Student: What is the starting design, and how does it sit?

Tutor: It is a helical minibinder against a bacterial DUF433 domain-containing protein. The structures, and every verdict on whether binding rises, falls or holds, are computed rather than measured.

Student: The target sequence is: MTLNDRASYEIRIVRDPRILAGKPVVKGTRVPVEIVLAKLAENPNVDELFADYPRLTIEDVKACLEYARTLVEHSGRRRRIGGLAGA

The starting binder is: SDEEREEILDLIAAILALAFINLPDVDEETAYRIAREIKNALRNGKYPKGYRRAVERAYEELSEQGDEEEYIVLSVLKELAKILANS

Folding the sequences together gives this model.
């Protein structure tokens, strides 16, 4: 049911060292995940985003958000665990 | 659609809550409350007083951790700080 949710963003989000120094971008575009998220933080209405980047789909936007959520959750858990163990 | 917009706002709020949970003097309940209030402000285009400093603190704390995987969250926080500085 949700087994492929994590895999779906991995299909849509890629890194290429030649593109923005390896920052994650939406596959098939040069649109960085960070720009998608920054624009959504400014205006959560995706119509402006799609007007600026017409190749993006709503699934691409959701993949950007899931990628970022996973990174924050993973990093926060690692730092708390590491602080307790390394103290 | 309105449903898609709401999903995006929910994901942004989840990302913010995880970022705020990493603040050393913010408990989990407060982190989720602030994230929810920012979500509502994004939906309505109105930003209550005080959130600029909370966003700036979260940015500073995460950037001091030095983990490159968190730069996406840092980009979101940086954009929100700019919006709040201009409001």

Tutor: Binder helix 1 lays I8, L11, I12 and I15 along a patch including target L40, L65 and A68. Helix 4 sets I72 among target P24, V33, L37 and Y67.

Student: Take N22K and I83V. Binder N22 grazes target G76, and I83 meets target E42. True or false: predicted binding changes very little.

Tutor: True, so the starting design remains the parent, our best so far. K22 hydrogen-bonds to the backbone of target V72 and S75, and V83 still reaches E42. Exposed hydrogen bonds may gain little because water competes.

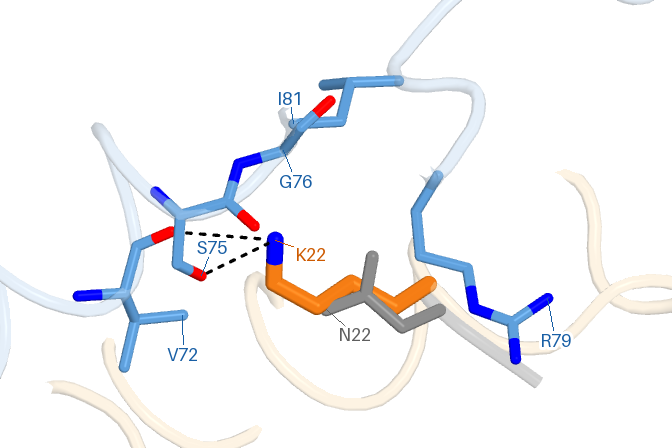
N22K near target V72, S75 and G76, with the old side chain gray, the new one orange and target residues blue. Throughout, dashed lines are the polar contacts of just the one model drawn; only those that persist from model to model count as bonds in the text.

Student: Are I12V, I15M, E69A and E79K together a predicted downgrade? The old residues touch target L40, A68 and R69, L71, and A38, respectively.

Tutor: Yes, a downgrade. No reliable placement emerges, so contacts cannot explain it.

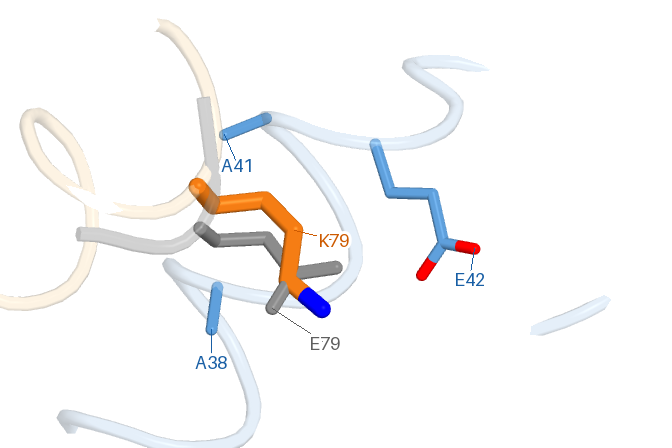
E79K beside target A38, A41 and E42.

Student: Suppose we add L42M and E70K. Binder L42 skims target A41 and P44, and E70 hydrogen-bonds to target S75. Is poorer binding expected?

Tutor: No, better binding is predicted, and this becomes the parent. M42 settles against A41, while K70 rests on S75 without the hydrogen bond. Flexible methionine may fit more snugly, though either mutation could be responsible.

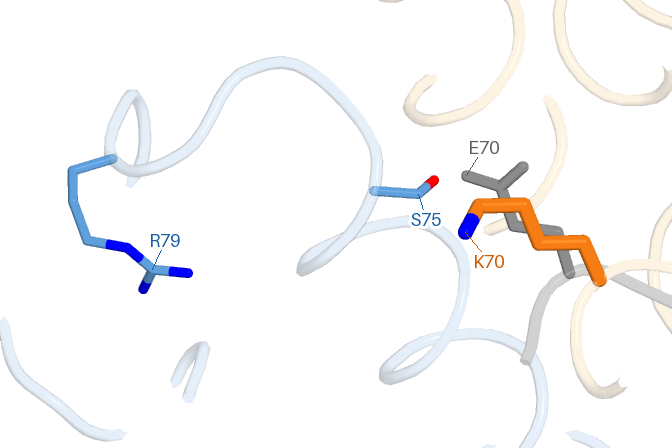
E70K near target S75 and R79.

Student: Binder R5 just brushes target P44. True or false: R5Q hardly alters predicted binding.

Tutor: False; predicted binding improves greatly, and we keep it. Q5, in helix 1, hydrogen-bonds to the backbone of target P44 and V46 and lies against V46. Its amide can both donate and accept, which probably suits this stretch of backbone.

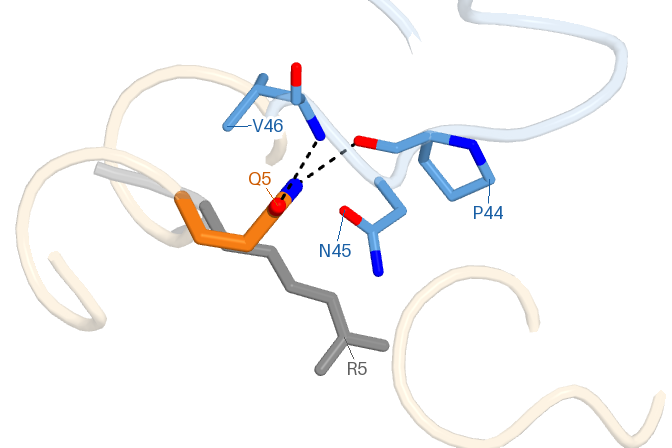
R5Q beside target P44, N45 and V46.

Student: Should Q5L with V73I count as a predicted downgrade? Q5 has those backbone bonds, and binder V73 touches target A68 and V72.

Tutor: Yes, a large one. L5 leans on P44, and I73 keeps V72 but loses A68. Leucine's side chain cannot hydrogen-bond, a likely cost, though V73I may contribute.

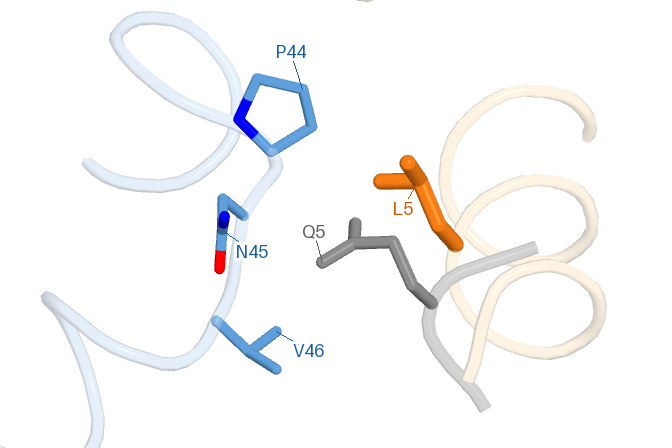
Q5L beside target P44, N45 and V46.

Student: Imagine Q5I, I12L, I15V and D25K. Besides Q5's bonds, binder I12 touches target L65, I15 touches L65 and R69, and D25 has no lasting contact. Would predicted binding weaken?

Tutor: Yes, greatly. L12 reaches L40 and L65, V15 meets A68 and R69, and K25 stays free. I5 only grazes P44, again suggesting the backbone bonds matter.

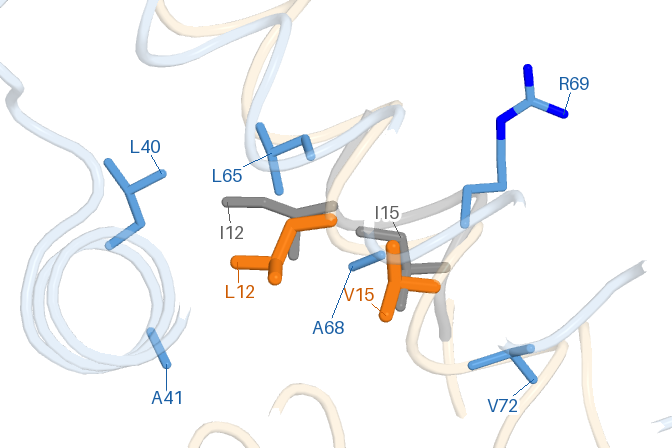
I15V and I12L among target L40, L65, A68 and R69.

Student: Binder V76 rests on target L37 and A41. True or false: V76I leaves predicted binding much the same.

Tutor: True, and the parent stays. I76 touches the same residues, so the extra carbon apparently fits without adding much.

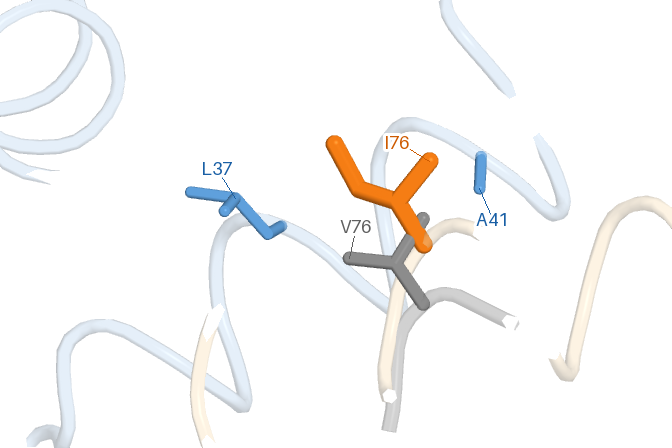
V76I against target L37 and A41.

Student: Do Q5E, N22F, M42F and E61R amount to a predicted downgrade? Q5 holds the target backbone, N22 bonds to the backbone of target G76, M42 touches A41 and P44, and E61 pairs with target R78.

Tutor: Yes, a severe one. The model cannot place the binder confidently. Removing those polar partners may hurt, but no single cause stands out.

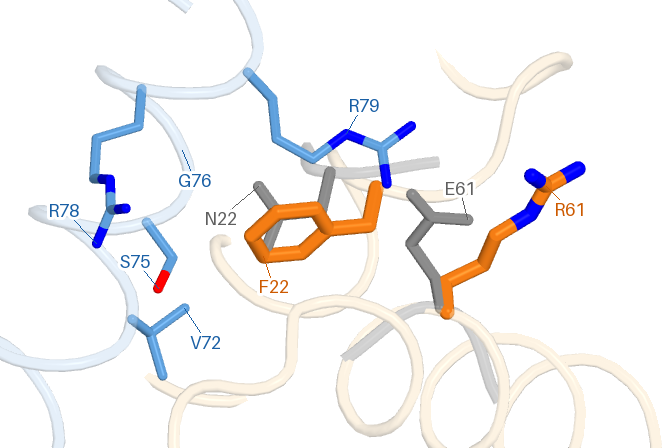
N22F and E61R near target G76, R78 and R79.

Student: Suppose E69D, K70N, S75A and V76I come together. Binder E69 salt-bridges target R15 and touches L71, K70 bonds to target S75, binder S75 bonds to the backbone of target E34, and V76 meets L37 and A41. Is the predicted binding poorer?

Tutor: No, it is predicted to be better, making this the parent. D69 and I76 keep their partners, N70 only skims S75, and A75 nestles against E34. Alanine may stabilize helix 4. V76I was neutral alone, so the others, or the combination, probably matter.

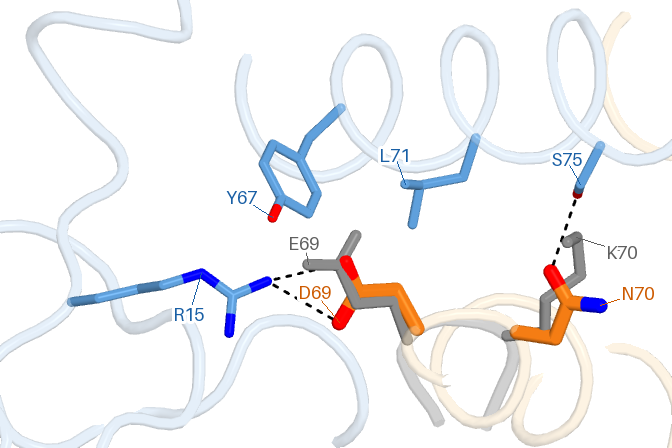
E69D and K70N near target R15, L71 and S75.

Student: Now I76W and E79H. Binder I76 touches target L37 and A41, and E79 lies on A41 and the like-charged E42. True or false: predicted binding barely moves.

Tutor: False; predicted binding deteriorates, so both are dropped. W76 retains only L37, and H79 shifts to A38. Tryptophan may be too bulky here, though histidine could share the blame.

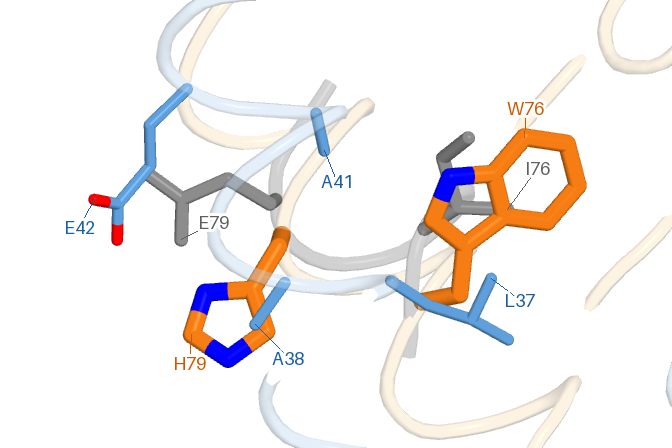
E79H and I76W near target L37, A38, A41 and E42.

Student: Consider Q5H, M42L, N70Q and I72H. Q5 bonds to target P44 and V46, M42 touches A41 and P44, N70 skims S75, and I72 sits among P24, V33, E34, Y67 and L71. A predicted downgrade?

Tutor: Yes, a large one. H5 bonds to P44 but not V46, L42 loses A41, and Q70 stays marginal. H72 puts a polar ring among largely greasy target residues, plausibly another penalty.

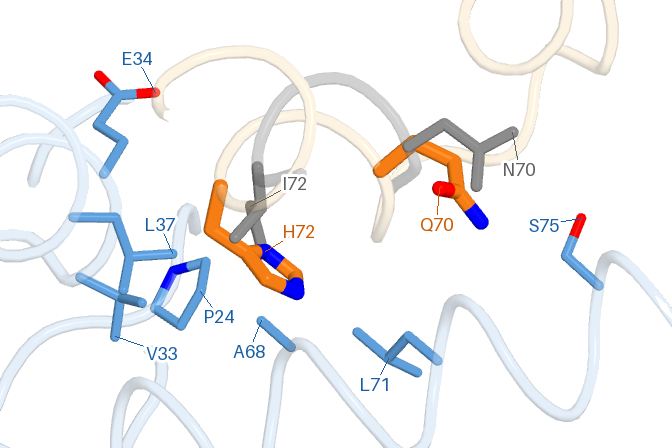
I72H and N70Q near target V33, L37, L71 and S75.

Student: What if Q5I, I15E, N22W and D67L are present? Q5 has its bonds, I15 covers target L65, A68 and R69, and N22 and D67 make only glancing contact around target S75 and G76. Does predicted binding suffer?

Tutor: Yes, greatly, and no dependable arrangement appears. Losing glutamine and putting charge on a hydrophobic contact are possible reasons, without contacts to confirm them.

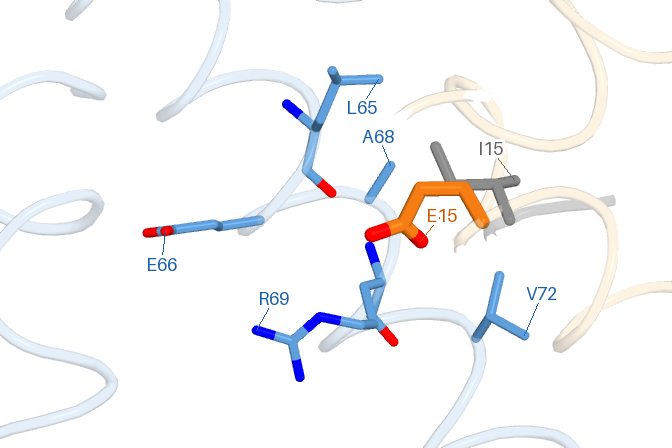
I15E near target L65, A68 and R69.

Student: Next, L9F, A14L, L62G and A75L. Binder L9 touches target P44, A14 brushes R69, L62 brushes S75, and A75 meets E34. True or false: predicted binding is little changed.

Tutor: False; predicted binding falls sharply. The binder shifts, with F9 on P44 and L14 on R69, but G62 and L75 out of steady contact. Leucine may not fit alanine's space at 75, and glycine may loosen helix 3.

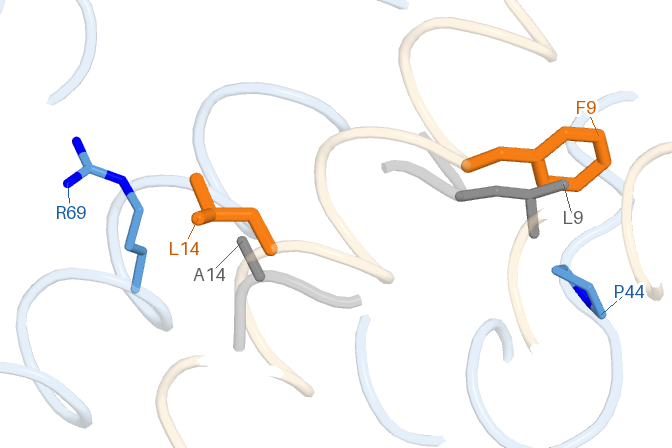
L9F and A14L beside target P44 and R69.

Student: Would Q5E, Y71I, E79R and I83A be a predicted downgrade? Q5 bonds to the target backbone, Y71 touches target E34, and binder E79 and I83 both meet E42.

Tutor: Yes, a large one. R79 forms a salt bridge with E42, but E5 loses the backbone bonds, I71 scarcely reaches E34, and A83 loses contact. Those losses probably outweigh the charge pairing.

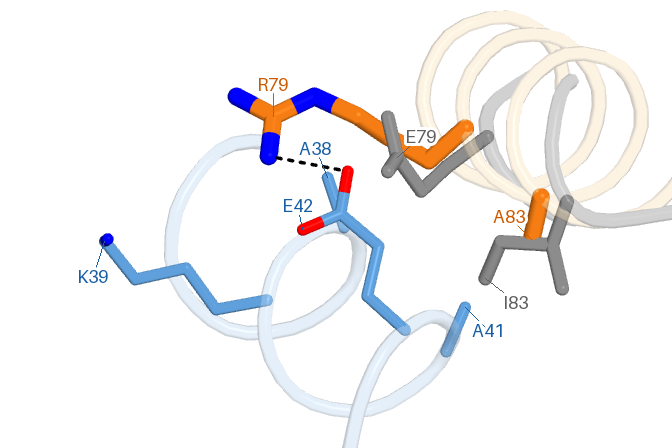
E79R and I83A near target A38 and E42.

Student: Suppose E61D, in binder helix 3, where E61 now has no stable target partner. Is poorer binding expected?

Tutor: No, it is predicted to be about as good, and the parent stands. D61 pairs with target R79, but a salt bridge to a loop at the edge may be worth little.

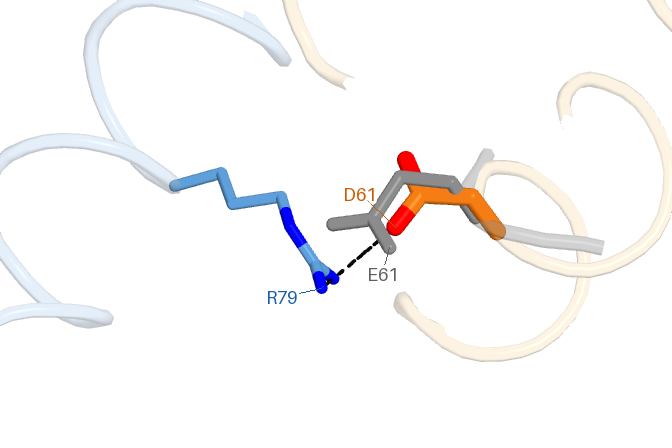
E61D beside target R79.

Student: Take L18F and E64Q. Binder L18 touches target R69, V72 and E73, while E64 has no steady partner. True or false: predicted binding changes very little.

Tutor: True, so neither is kept. F18 meets the same residues and Q64 stays free, suggesting room for a ring but no reward.

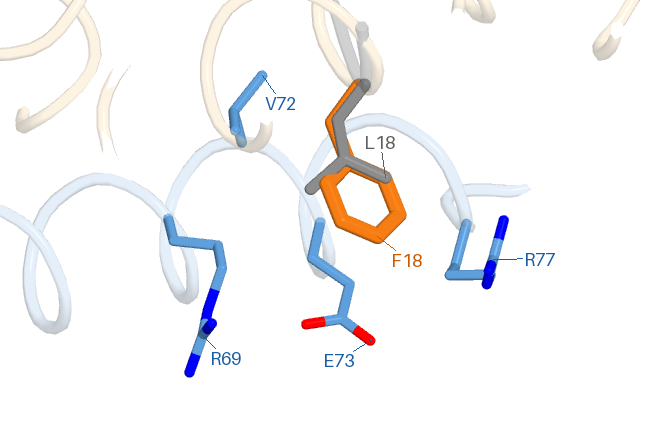
L18F against target R69, V72 and E73.

Student: Which design is best overall?

Tutor: The one carrying R5Q, L42M, E69D, E70N, S75A and V76I. It is predicted to bind far better than the start, with a confidently modelled interface.

Its sequence is: SDEEQEEILDLIAAILALAFINLPDVDEETAYRIAREIKNAMRNGKYPKGYRRAVERAYEELSEQGDEDNYIVLAILKELAKILANS

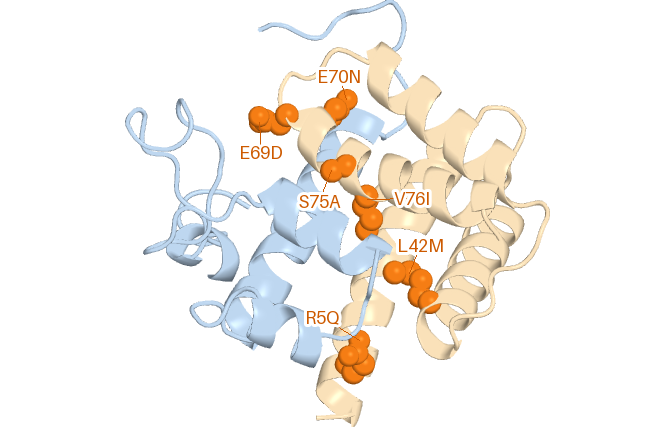
The final complex, target pale blue and binder pale orange, with side chains that differ from the start as orange spheres.

Student: What does this target want from a binder?

Tutor: Most clearly, the predictions favor glutamine at binder position 5, bonding to the backbone of target P44 and V46. Every design replacing it fares far worse, although each carries other mutations too.

They also favor hydrophobic side chains at binder positions 8, 11, 12 and 15 along target L65, isoleucine at 72 near V33 and Y67, and valine or isoleucine at 76 against L37 and A41. Methionine at 42, an acid at 69 facing target R15, and alanine at 75 accompany the modelled gains.

More tentatively, they argue against polar residues at 15 or 72, leucine at 75 and tryptophan at 76. New hydrogen bonds or salt bridges at the rim bring little predicted benefit.